The starting design is an 84-residue minibinder that lays its first two helices against a DUF371 domain-containing protein from Euryarchaeota.

Target sequence: MIIIKAYGDPNIRATHKTTIEITKDDHLTERGDCILGIRADRGLKDIKNFLDSHKGKKLIVEFTVDDLSDRVTGYLDPRLSFLDERDIVIRKSSYICKRTLMINADKSAAEIDRSIVRKLREEKELIVRINSV

Starting design: MSKKAQKFLNLLDDFLHKIPGRIGRDNAEKITEAFFEYLKKKGKLDKFSVEDIKEIFKEIKKKGVYFPDDIKEAILEEFKKKDQ

Predicted complex (target, then binder):
């Protein structure tokens, strides 16, 4: 199991219909439609060994803020490289790039619990737990 | 999806997310996903052309996503190099 610590930001809107993003970046653009967390303590490259050992399986990613949690399941496609140092992207689509954690996910940013999103706008700590099924 | 198409889509994502101060993370992601969704909807993930890319540019413009013309031209030039 992988645990990543990140933080919310007042600019988080979480309205994008096909992706969820977590980043090491320390600031957001004016609008944060894809992002759930910034200042992540790990990027994809930091967890590559864990991910490579589970390729071809499904992943469950759990987002926790205070006592609230939400889960996203997706496919850890063998073609994923996990080479990006800063970003982690969950995709409902099957678009593969070096920032992609998993594809064919069952939720996007728009489908994450709005209570979690509201707390993230208060700059609360976000805990991201990643495990294989 | 062909190896060539996958390589282009990977380079597209990298390019758009590495342009300092030009597009922003959200717009870059919206553009890359729009490319993929268009090609998937049209059944063109195995092979697509300059004309398909130009049609995608038009679709993105209709959505009001910030997408400067010099960046569009850079994408077309990169596609032409990889299509060789």

Helix 1 follows a target loop, with binder Q6 and L9 against target I96 and Y95, and binder D13, D14 and H17 facing the basic cluster of R91, K98 and R99. On helix 2, binder R25 pairs with target E21, D25 and D87, while binder D26 and K30 meet the loop around target D33. Further along, binder E29 and E33 pair with target R91, and binder F36 rests on target S93 to Y95. All structures and binding outcomes described here come from computation, and none has been measured.

The first variant, D14N+R25E, is predicted to be deleterious. Binder D14 on helix 1 had formed a salt bridge with target K98, and binder R25 had occupied an acidic patch. Removing one charge and reversing the other plausibly costs attraction at both sites. The variant cannot be placed on the target with confidence, however, so its contacts are unknown, and the starting design remains the current lead.

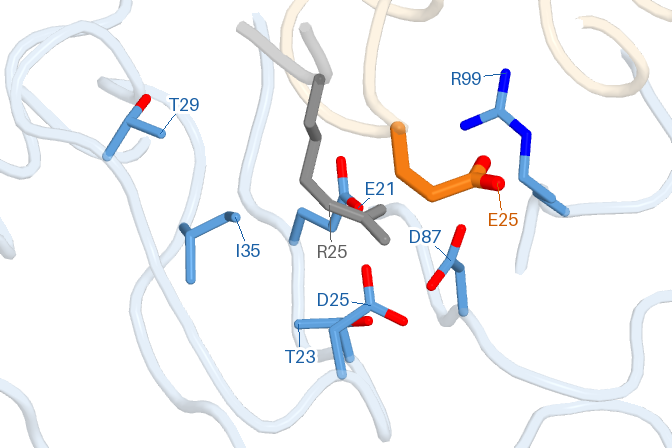
R25E near target E21, D25 and D87, with the old side chain in gray, the new one in orange and target residues in blue. The close-ups each come from a single predicted structure, whose polar contacts are dashed; the discussion ignores those that don't recur across predictions.

With D13E+F67L, the modelled interface improves greatly. Binder E13 keeps the aspartate's salt bridges to target R91 and R99, adds a hydrogen bond to Y95 and packs against R99 as well as C97. Nearby, binder N10 gains hydrogen bonds to target Y95 and the I96 backbone, and binder D14 reaches R99, although binder H17 loses its hydrogen bond there. Position 67, in a binder loop, has no lasting target contact with either side chain. The glutamate's extra reach is an attractive explanation, but this pair cannot separate the two effects. Both substitutions enter the current lead.

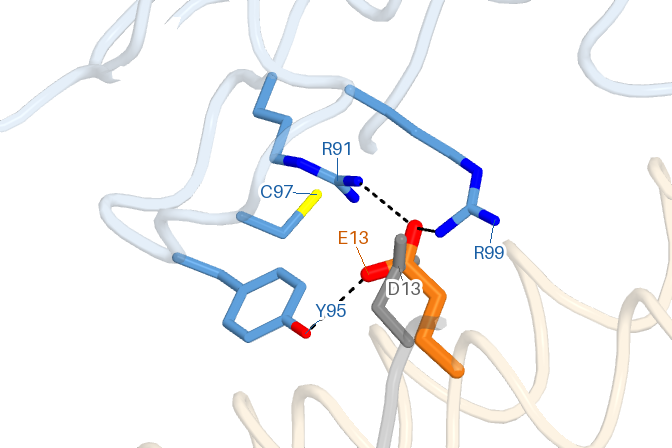
D13E with target R91, Y95, C97 and R99.

Computed binding goes down sharply for D14E+F36N. In the current lead, binder D14 bridges target K98 and R99, and binder F36 covers S93, S94 and Y95. Asparagine offers far less nonpolar surface than a phenyl ring, and glutamate shifts the charge outward. Either could matter, and the variant yields no reliable bound arrangement from which to judge.

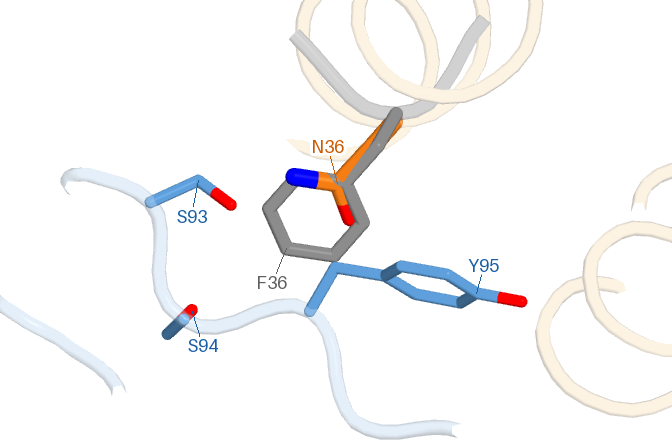
F36N beside target S93, S94 and Y95.

R25K makes the modelled interaction stronger. In the current lead, the arginine on helix 2 lies against target E21, T23 and I35 and forms a salt bridge with D25. The lysine instead packs against and pairs with both target D25 and D87, despite approaching the like-charged R86. Its compact charged tip may fit between these carboxylates more readily than a broad guanidinium group. R25K is carried forward.

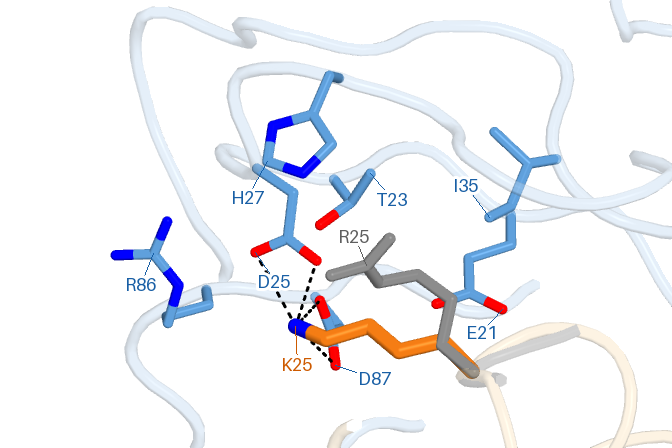
R25K among target E21, T23, D25, I35, R86 and D87.

For K30Y, the modelled interface deteriorates. Binder K30 on helix 2 packs against target H16 and D33 and forms a salt bridge with the latter, whereas tyrosine keeps only the H16 contact. Hydrogen bonds from binder N10 to target I96 and from binder E13 to target Y95 also disappear. An uncharged ring seems a poor replacement for a cation beside this aspartate, and the lysine stays.

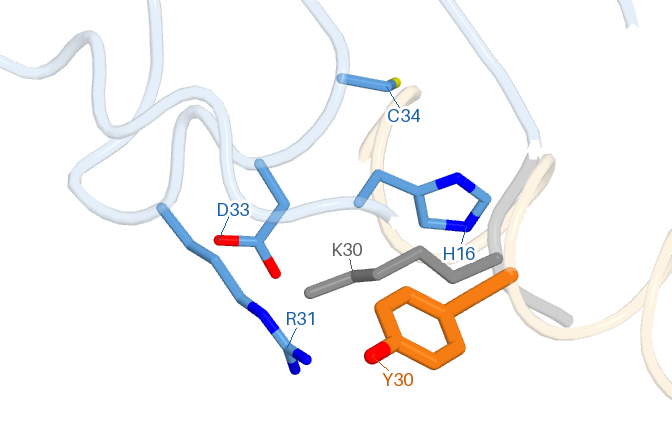
K30Y near target H16 and D33.

The pair K3S+E78M is predicted to be beneficial. Binder position 3 lies in the N-terminal loop and position 78 on helix 4, and neither engages the target consistently before or after substitution. The only new contact is binder Q6 packing against target Y95, which does little to explain the gain. Both substitutions join the current lead.

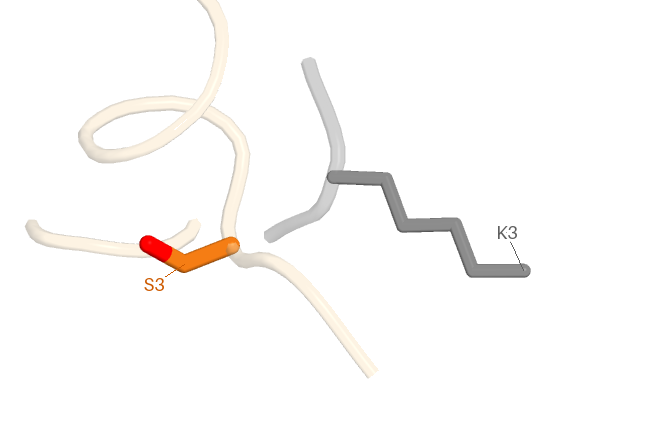
K3S, with no target residue close enough to be drawn.

L9V is predicted to be neutral. Like leucine, valine at this helix 1 position packs against target Y95 and hydrogen-bonds to it through the binder backbone, so a smaller aliphatic side chain appears sufficient. Elsewhere, binder E37 and K40 gain contacts with target S93 and S94, while binder D14 loses target K98 and binder F36 loses S93. The current lead keeps its leucine.

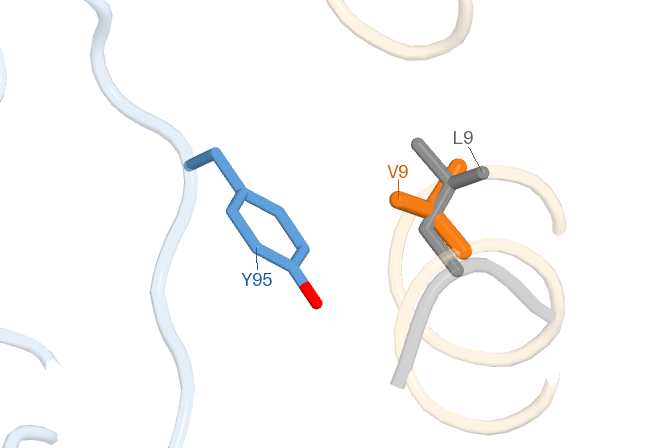
L9V against target Y95.

When E13D restores the original aspartate, computed binding goes down. Binder E13 spans target R91 and R99 and both hydrogen-bonds to and packs against Y95. The shorter side chain retains only R99 and C97, and neighbouring binder D14 loses its own bridge to R99. Because this substitution is made alone, it supports the inference that glutamate's additional methylene helps the carboxylate serve both arginines and the tyrosine.

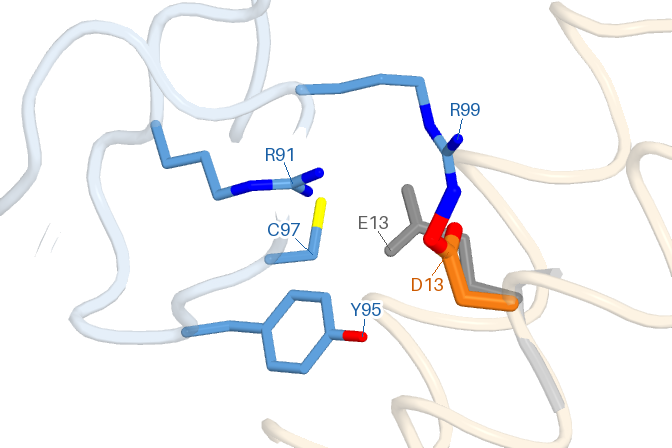
E13D with target R91, Y95, C97 and R99.

F36P+K40N leaves the modelled interaction much weaker. Of the target S93 to Y95 stretch covered by binder F36, proline touches only S93, and it may also distort helix 2 because it lacks a backbone amide hydrogen. Binder K40, on the same helix, had only grazed target S94, and asparagine makes no persistent contact. The larger loss of contact is at position 36, although the effects are not separated.

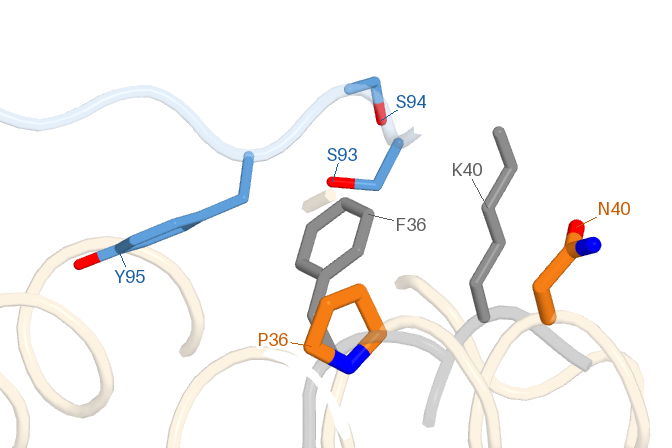
F36P and K40N beside target S93, S94 and Y95.

E29R+F36Y is predicted to be strongly deleterious. Binder E29 on helix 2 forms a salt bridge with target R91 while sitting near the like-charged E21. Arginine inverts this arrangement, pairing with E21 and adding packing on T19 and C34, but bringing positive charge close to R91 and R99. Binder Y36 touches the same residues as the phenylalanine, while binder E13 loses its hold on target Y95. Repulsion from the arginines is a reasonable explanation, though a cost from the tyrosine hydroxyl cannot be excluded.

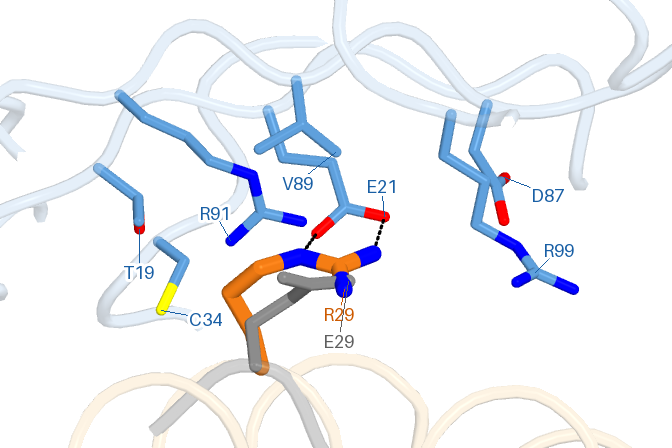
E29R among target T19, E21, C34, V89, R91 and R99.

With H17D, the modelled interface deteriorates markedly. In the current lead, binder H17 on helix 1 packs against target R99 and hydrogen-bonds to it. Aspartate might seem a natural partner for arginine, yet it loses R99 and only brushes K98. The salt bridges from binder E13 to target R91 and from binder D14 to R99 also vanish. The ring probably helps position R99, and another carboxylate beside E13 and D14 may overcrowd the site with negative charge.

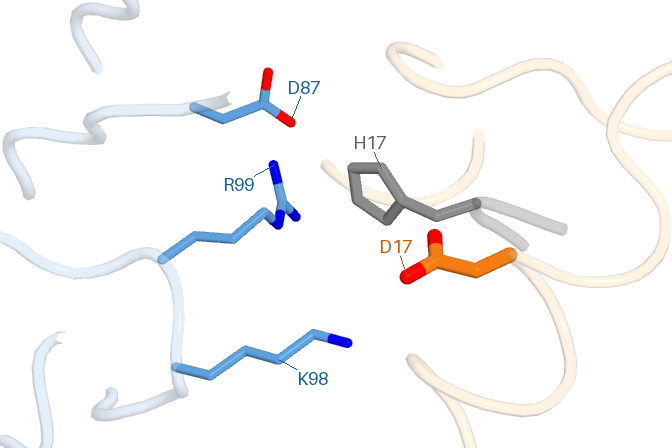
H17D near target K98 and R99.

Computed binding falls steeply with L9M+N10I. Methionine at binder position 9 still packs against target Y95, but the backbone hydrogen bond is lost. Binder N10 had hydrogen-bonded to Y95 and the I96 backbone, whereas isoleucine, with no polar side-chain group, makes only glancing contact with Y95. Together the substitutions appear to loosen the polar attachment of helix 1 to this loop.

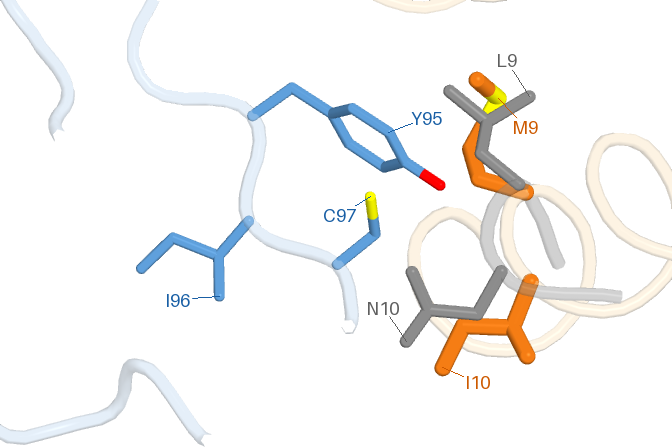
N10I and L9M beside target Y95, I96 and C97.

Q6E+E13D makes the modelled interaction far weaker. Binder Q6 packs against target Y95 and hydrogen-bonds to the I96 backbone, while glutamate holds neither contact, perhaps because it lacks the amide's hydrogen-bond donor. Binder D13 keeps only its bridge to target R99. The decline exceeds that of E13D alone on the same lead, suggesting that Q6E adds a cost of its own.

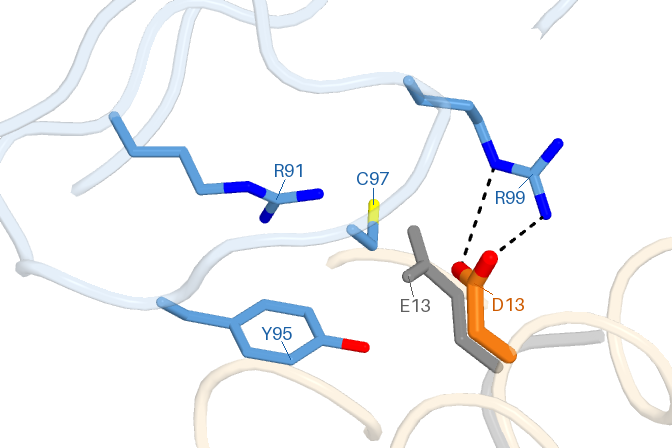
E13D with target R91, Y95, C97 and R99.

For D14E+E33L, computed binding goes down a long way. Binder E14 preserves the salt bridges to target K98 and R99 and adds packing on K98. The larger contact change is on helix 2, where binder E33 had paired with target R91, hydrogen-bonded to T18 and S93, and packed against H16 and T19. Leucine trades all of this for contact with Y95. Leaving those polar groups without their partner is the likelier cause, although neither substitution is tested alone.

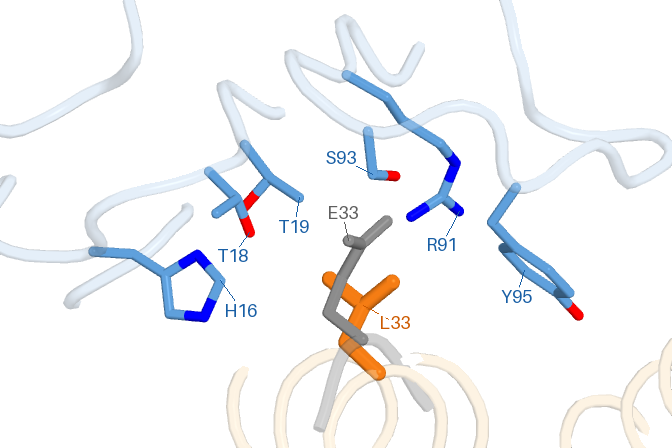
E33L among target H16, T18, T19, R91, S93 and Y95.

The modelled interface deteriorates substantially with L9F. Phenylalanine still packs against target Y95, but the backbone hydrogen bond from binder position 9 is gone. Binder Q6 also loses its packing on Y95, and binder N10 its hydrogen bonds to Y95 and the I96 backbone. Given that valine is tolerated, the bulky ring probably holds helix 1 too far from the loop for these close contacts.

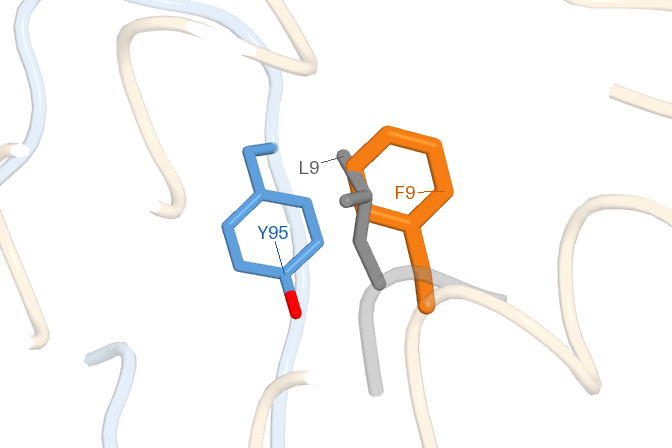
L9F against target Y95.

E13V is predicted to be highly deleterious. Valine loses binder E13's salt bridges to target R91 and R99 and its hydrogen bond to Y95, leaving only marginal contact with Y95 and R99. Binder N10 also releases the target I96 backbone. A short nonpolar side chain apparently has little to offer this basic site, where even aspartate retains a salt bridge.

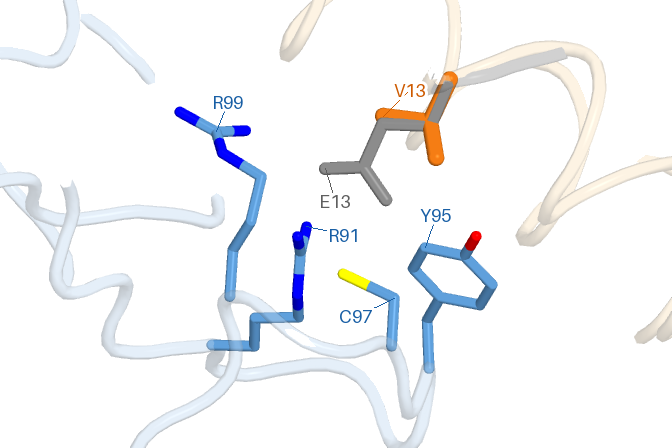
E13V with target R91, Y95, C97 and R99.

With E13N+D26S, the modelled interaction gets weaker. Binder N13 keeps only a hydrogen bond to target R99, a polar link that may explain why the decline is milder than with valine. On helix 2, binder D26 had hydrogen-bonded to the backbone of target D33, C34 and I35. Serine retains the D33 and C34 bonds and removes the like-charge approach to D33, but loses I35 and the packing on G32. Its net effect cannot be separated from that of E13N.

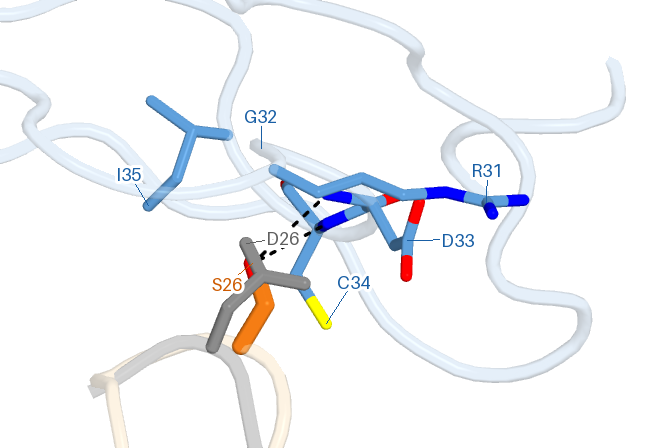
D26S against target R31 to I35.

The best design overall is therefore the lead carrying K3S+D13E+R25K+F67L+E78M. Its computed binding is far better than that of the starting design, and its interface is predicted with confidence.

Final design: MSSKAQKFLNLLEDFLHKIPGRIGKDNAEKITEAFFEYLKKKGKLDKFSVEDIKEIFKEIKKKGVYLPDDIKEAILEMFKKKDQ

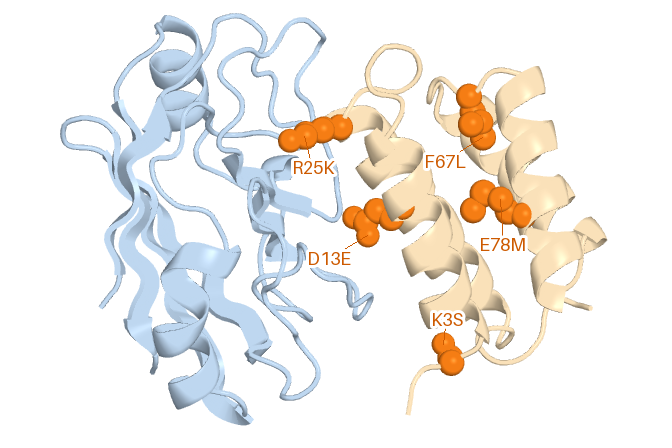
The final complex, with the target in pale blue, the binder in pale orange and side chains that differ from the start as orange spheres.

Against this target, the predictions favor a binder that matches its charged patches while fitting closely around Y95. On helix 1, they favor glutamate at position 13 to span target R91 and R99, and histidine at 17 to lie against R99. Position 9 suits a modest aliphatic residue, leucine or valine. On helix 2, they favor lysine at 25 for target D25 and D87, and lysine at 30 for target D33.

Less direct evidence, from paired substitutions, supports amides at binder positions 6 and 10 for the target Y95 and I96 segment, aspartate at 14 for K98 and R99, glutamates at 29 and 33 for R91, and phenylalanine at 36 over S93 to Y95. Binder D26 engages the target backbone from D33 to I35, though its necessity remains unresolved. The predictions argue against shortening or neutralizing position 13, placing aspartate at 17, putting a bulky ring at 9, bringing positive charge toward the target's arginines, or replacing polar anchors with hydrophobic side chains.